# A nanobody against the helical surface of FliT

The nanobody covered a mostly helical surface of FliT, a flagellar protein from Aliivibrio. The site combined a stretch of exposed leucines and glutamates with the end of another helix and its adjoining loop.

Target sequence: MELLKQLEALDQELQNQYRSEDINFEQLATFLANREQLLHACMQASEIVASTEWQLAIARTQLIVEEMTELGQQFALDYQKLNHAKKSVQLYRKFQ

Starting nanobody: EVQLVESGGGLVQPGGSLRLSCAASGFIFRRYALSWVRQAPGKGLEWIGRIGLGGRAYYNPSLKSLVTISRDNSKNTLYLQMNSLRAEDTATYYCATLTWSGGGGGGFEYWGQGTTVTVSS

Co-folded model of the target and the binder:
Amino acid sequence: MELLKQLEALDQELQNQYRSEDINFEQLATFLANREQLLHACMQASEIVASTEWQLAIARTQLIVEEMTELGQQFALDYQKLNHAKKSVQLYRKFQ
Amino acid sequence: EVQLVESGGGLVQPGGSLRLSCAASGFIFRRYALSWVRQAPGKGLEWIGRIGLGGRAYYNPSLKSLVTISRDNSKNTLYLQMNSLRAEDTATYYCATLTWSGGGGGGFEYWGQGTTVTVSS
Repeated sequence: MELLKQLEALDQELQNQYRSEDINFEQLATFLANREQLLHACMQASEIVASTEWQLAIARTQLIVEEMTELGQQFALDYQKLNHAKKSVQLYRKFQ
Repeated sequence: EVQLVESGGGLVQPGGSLRLSCAASGFIFRRYALSWVRQAPGKGLEWIGRIGLGGRAYYNPSLKSLVTISRDNSKNTLYLQMNSLRAEDTATYYCATLTWSGGGGGGFEYWGQGTTVTVSS
């Protein structure tokens, strides 16, 4: 359950970051990488995977992917003229 | 200060239509998914729907044919269009923001004061 609490705290930090005025995309990418590692650790524990908290974490993951996809589309449109479209597309594709 | 202010409620006859507004301030509106929720007198909360950052809406299946959620990011405003209103649609209607903290699959972080819709002949 400690891993699930760490995942929830990370997801809140992730949401706070992409809701901020000045998004730090390098930090966002770090949060996403850390999230992937936490998910893999959770998936190794049958007790966690069987839990109700895991089901809620999966539902939250789907919402995060949706929001990150929409965020990436906003920045892809803004960055067609700029060199930053590559970062937004990479963040988007990490959630595919 | 985060504020969500609902407006547009009132008395409407059965079969009528109504558009509610939610004016937002104190946060970057285009970065937030938003929801409409209602509460009939003496009842629990009922989720109406959600609209994402890009304007895609998702609806409670039981209400899908009766409501349309939209947003105007240039005006920091969320909208709820309701059609073919019935007496059971009498409720206080709230807009709210979604959070991932609080021990679950999500919750509502900031709420408006609500606007009341009464459907009566």

All complexes were modelled, so structures and binding outcomes alike are predictions rather than measurements. Numbering runs sequentially along each chain, without an antibody scheme, and residues belong to the nanobody unless assigned to FliT. Each mutant was compared with its parent, the best design up to that point.

## G54E, S101Y and G105L

Predicted affinity for G54E with S101Y and G105L was severely compromised. S101 had hydrogen-bonded to FliT's Q12, while the glycines only grazed the surface. The mutant could not be placed reliably, so crowding by three larger side chains is only a guess. The parent stayed.

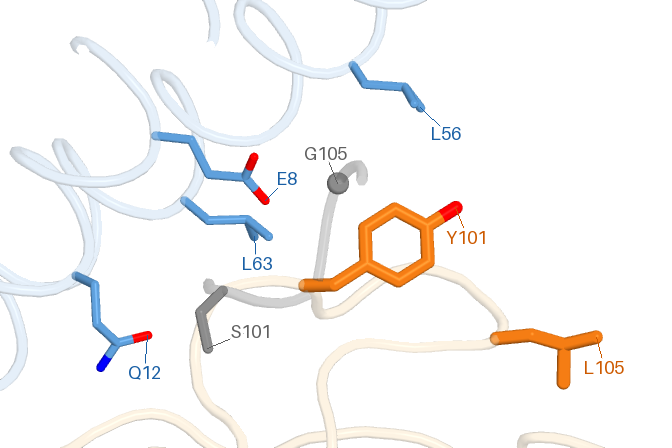
S101Y and G105L overlaid on the parent's pose near FliT's E8, Q12, L56 and L63, with old side chains gray, new ones orange and target residues blue. Throughout, dashed lines are the polar contacts of just the one model drawn; the description keeps to bonds found in a majority of the models.

## L53A and T99H

Relative to the parent, L53A with T99H seemed to strongly disfavor complex formation in the model. L53 had rested against FliT's E67, E70 and L71, and T99 had hydrogen-bonded to FliT's Q12. Alanine would cover less of that patch, but no dependable pose emerged, and either mutation could have been responsible. Neither was kept.

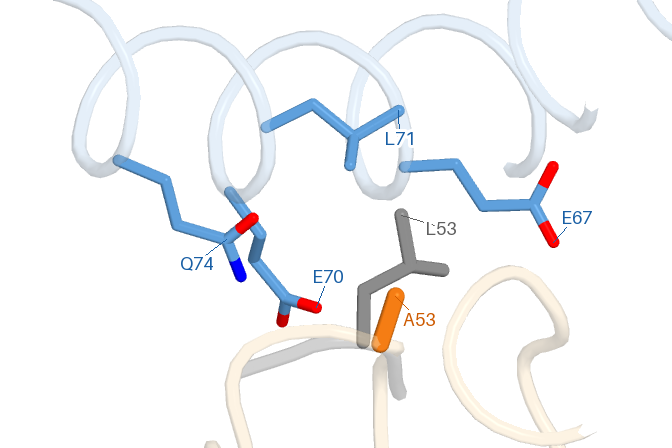
L53A beside FliT's E67, E70, L71 and Q74.

## Y58R and W100G

Weaker binding was computed for Y58R with W100G, and the pair was dropped. Y58 had hydrogen-bonded to FliT's E66, while W100 lay across FliT's Q15, R60, L63 and I64. Losing the indole is a plausible cost, although the mutant's placement was uncertain.

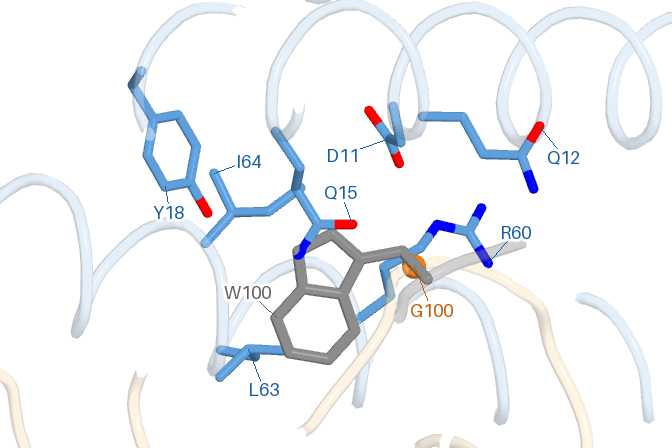
W100G near FliT's Q15, Y18, R60, L63 and I64.

## R31Y, Y58Q and W100Y

R31Y, Y58Q and W100Y were examined together, and predicted binding was greatly diminished. R31 had hydrogen-bonded to the backbone of FliT's Y18 and S20, an arrangement tyrosine would struggle to copy. With two contacting aromatics also changed and no trustworthy pose, the blame could not be divided. The parent stood.

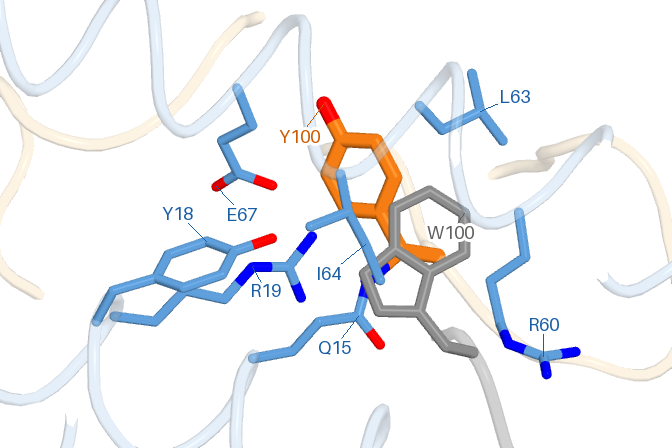
W100Y near FliT's Q15, Y18, R60, L63 and I64.

## I28D, Y32Q and G103R

Once I28D, Y32Q and G103R were made, the nanobody was expected to grip far more loosely, and they were discarded. I28 had touched FliT's E21, Y32 had leaned on FliT's R19, and the G103 backbone had bonded to FliT's E8. Aspartate beside a glutamate might be repelled, but the model was too uncertain to show this.

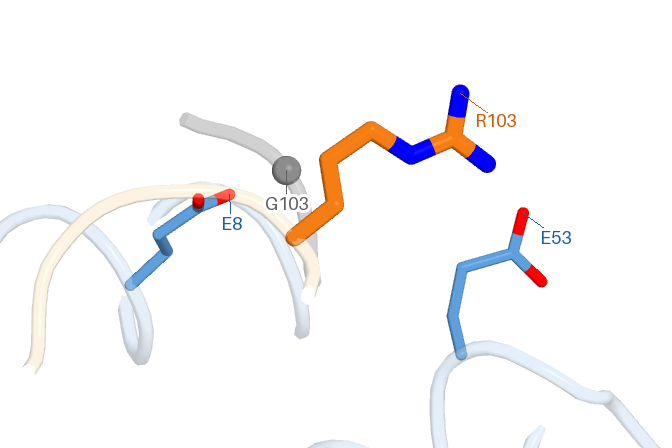
G103R with FliT's E8 and E53.

## Y32A, L98D and G104A

Predicted affinity fell with Y32A, L98D and G104A, so the parent remained. Y32A removed the ring lying against FliT's R19. L98 and G104 had bonded to the target through their backbones, so their replacements may have acted through loop shape. No reliable pose was available to check.

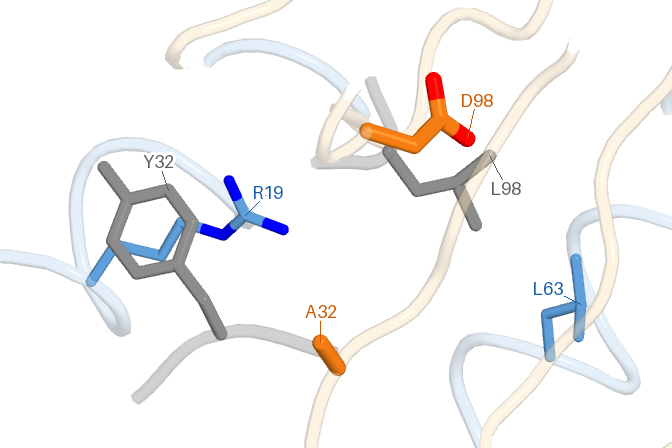
L98D and Y32A near FliT's R19 and L63.

## G103A and G105R

Compared with the parent, G103A with G105R appeared to disfavor the modelled complex and was set aside. Both sat in the glycine run of CDR3, where the G103 backbone had reached FliT's E8. Side chains could have restricted that loop, though the mutant's contacts remained unresolved.

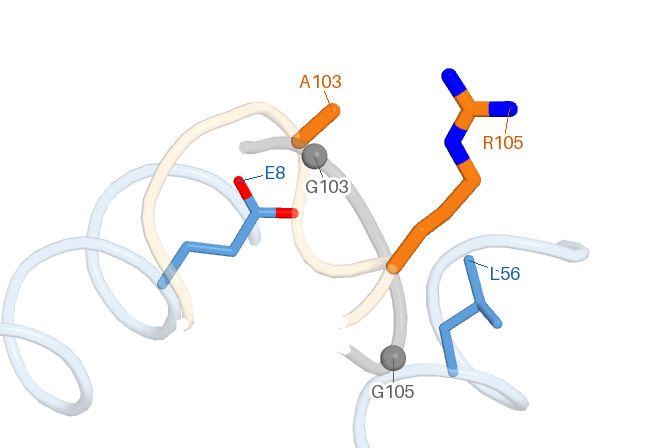
G103A and G105R near FliT's E8 and L56.

## R30Q, T99N and W100V

The calculation gave weaker binding for R30Q, T99N and W100V, and none was retained. The R30 backbone had bonded to FliT's Q74, and T99 to FliT's Q12. Valine is hydrophobic but probably too small to span tryptophan's patch. Without a credible pose, that remained conjecture.

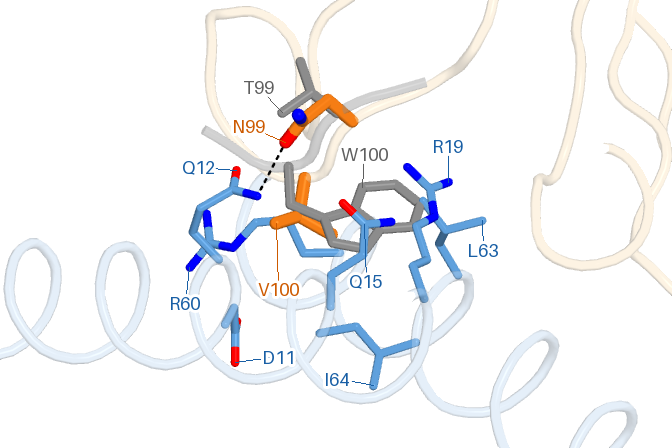
W100V and T99N near FliT's Q12, Q15, R60, L63 and I64.

## A33T and R50K

A33T and R50K were tried together, and predicted binding was enhanced. In CDR1, A33 had scarcely reached FliT's E67, whereas threonine hydrogen-bonded to it. In CDR2, lysine preserved the salt bridge to FliT's E66 but gave up packing against FliT's L63, which L98 now contacted.

The new hydroxyl suited a carboxylate partner and may have helped offset lost bonds to FliT's Q12 and Q15. This mutant became the parent.

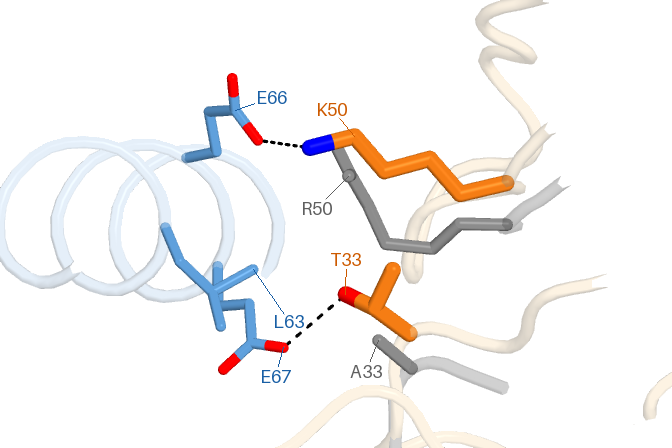
A33T and R50K beside FliT's L63, E66 and E67.

## G55T, L98G and G103L

With G55T, L98G and G103L in place, the nanobody was predicted to grip far more tightly. G103 had no persistent contact in this parent, but leucine settled against FliT's T52, Q55 and L56. L98G surrendered most of its contact with FliT's L63, and position 55 had no stable partner before or after.

The pose shifted, bringing T99 onto FliT's L63 and forming salt bridges from R30 to FliT's E21 and from E109 to FliT's R19. Perhaps removing one leucine let the nanobody reseat while the other supplied new nonpolar packing. All three mutations were carried forward.

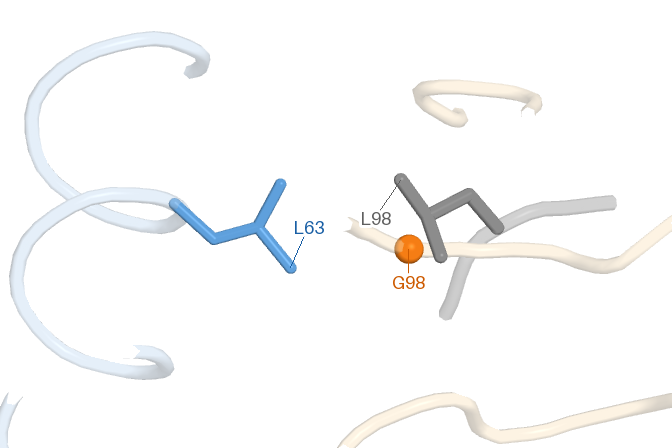
L98G beside FliT's L63.

## R31W, Y32E and L53R

Modelled affinity dropped sharply with R31W, Y32E and L53R, leaving the parent in place. Tryptophan lacks the multiple donors with which R31 held FliT's backbone, and arginine put a charge where L53 had met FliT's L71. Both are plausible costs, but the mutant had no well-defined pose.

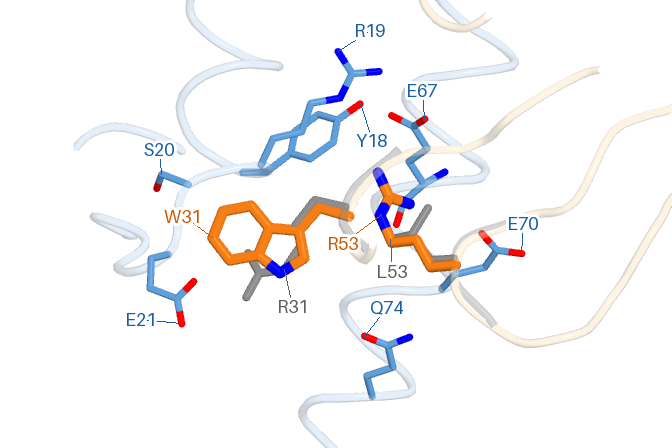
R31W and L53R overlaid on the parent's pose near FliT's Y18, R19, S20, E67 and E70.

## T33H and L53E

Against the parent, T33H with L53E was predicted to disfavor complex formation heavily, and was rejected. T33 had fitted against FliT's L63 and bonded to FliT's E67. Histidine may have been too bulky there, and E53 would have faced FliT's acidic E67 and E70. The model could not place the mutant with confidence.

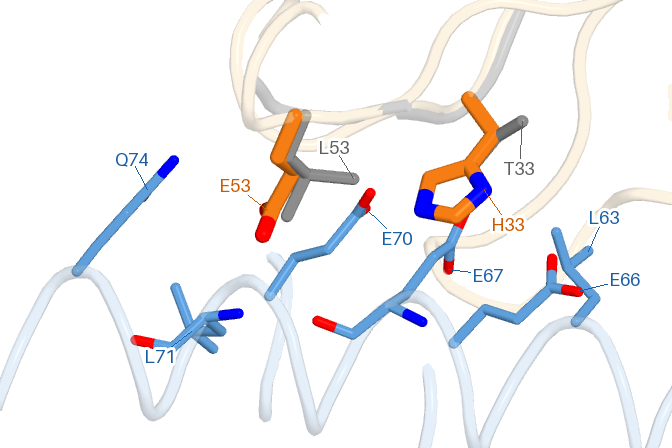
T33H and L53E overlaid on the parent's pose near FliT's L63, E67, E70 and L71.

## R31K, T99S and G102R

Much weaker binding was computed for R31K, T99S and G102R. Lysine kept the bonds to the backbone of FliT's Y18 and S20 but lost arginine's contact with FliT's L71. Serine largely withdrew from FliT's L63, and R102 found no lasting partner. Reduced packing may have contributed, although these modest changes hardly explain so large a fall. The parent was kept.

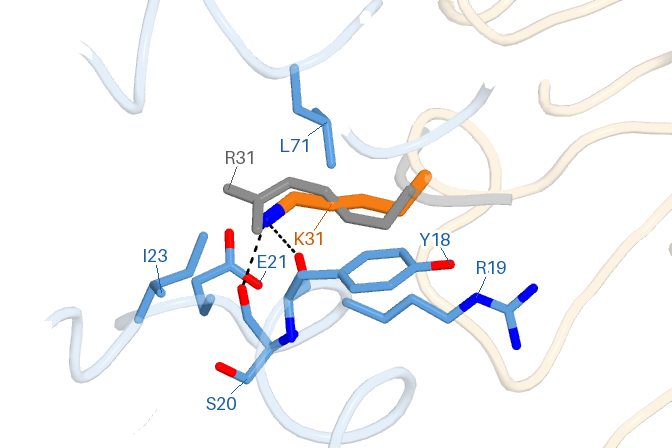
R31K near FliT's Y18, R19, S20 and L71.

## G54A, A57T and T99S

G54A, A57T and T99S were examined as a set, and predicted binding improved. A54 brushed FliT's E70 and Q74, where glycine had brushed only the latter. Position 57 still made no consistent contact, and serine again loosened the packing against FliT's L63.

The contacts did not explain the gain. It did suggest that T99S was not the main liability in the preceding mutant. This design became the parent.

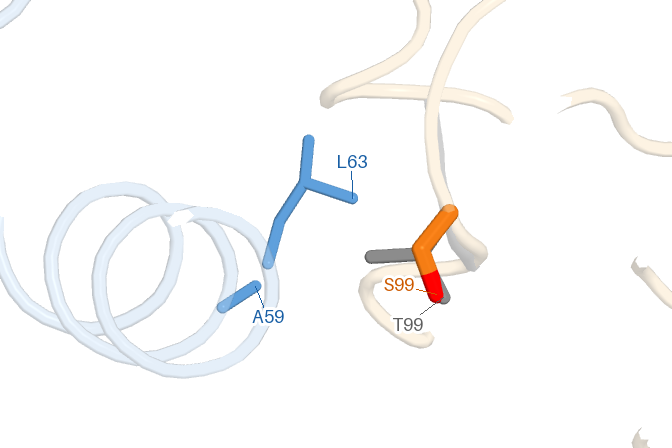
T99S beside FliT's A59 and L63.

## R31N, K50R and A54G

After R31N, K50R and A54G, the expected grip was far looser, and the parent stayed. Asparagine bonded to the backbone of FliT's R19 instead of its Y18 and S20, and no longer reached FliT's L71. R50 retained the bridge to FliT's E66, while G54 gained a backbone bond to FliT's E70. The shortened residue 31 looked the likeliest cause, though the two reversions could also have mattered.

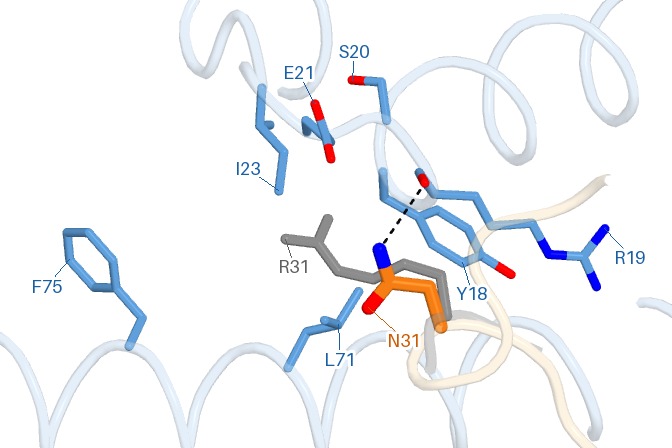
R31N near FliT's Y18, R19, S20 and L71.

## Y32E, L53H and G98Y

Predicted affinity for Y32E, L53H and G98Y was badly compromised. Yet E32 formed a salt bridge with FliT's R19, H53 hydrogen-bonded to FliT's Y18 and Q74, and Y98 lay against FliT's L63 while adding backbone bonds.

The pose moved, however. The packing of L53 against FliT's E67, E70 and L71 disappeared, and R31 lost its hold on FliT's Y18 and L71. New polar bonds, which must compete with water, probably could not repay those losses. The mutant was not adopted.

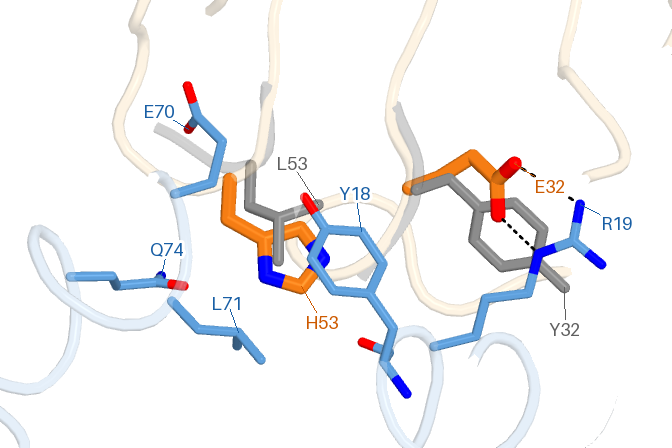
L53H and Y32E near FliT's Y18, R19, E70, L71 and Q74, with the parent overlaid on the new pose.

## What FliT wants from a binder

The best design was the mutant that added G54A, A57T and T99S to the inherited A33T, R50K, G55T, L98G and G103L. It was predicted to bind far better than the starting nanobody, with a confidently modelled interface.

Final sequence: EVQLVESGGGLVQPGGSLRLSCAASGFIFRRYTLSWVRQAPGKGLEWIGKIGLATRTYYNPSLKSLVTISRDNSKNTLYLQMNSLRAEDTATYYCATGSWSGLGGGGFEYWGQGTTVTVSS

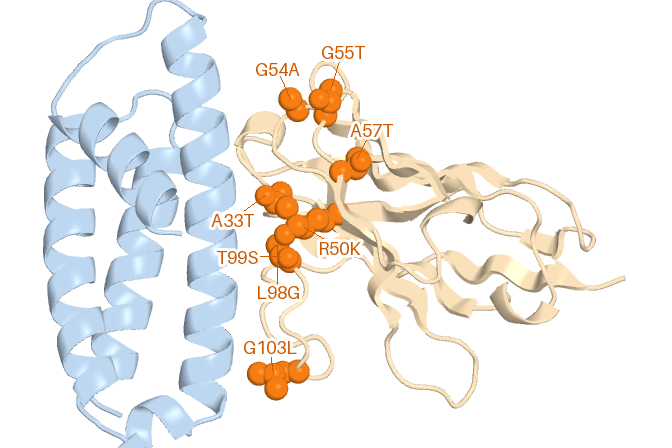
The final complex, with FliT pale blue, the nanobody pale orange and side chains differing from the start as orange spheres.

The predictions favored arginine at 31, long enough to bond to the backbone of FliT's Y18 and S20 while touching its L71, and leucine at 53, lying across FliT's E67, E70 and L71. Every mutant that replaced either fared far worse, although none changed it alone.

Around these, the favored design had a small hydroxyl-bearing residue at 33 for FliT's E67, an aromatic ring at 32 against FliT's R19, and complementary charges at 30, 50 and 109 for FliT's E21, E66 and R19. In CDR3 it paired glycine at 98 with leucine at 103 against FliT's Q55 and L56. Mutants replacing W100 lost ground early, though it was not among the final design's main contacts.

The predictions argued against shortening residue 31 or making it aromatic, putting small, polar or charged residues at 53, adding a ring at 33, and trading established packing for extra polar bonds. Because mutations always came in groups, each preference remains an inference.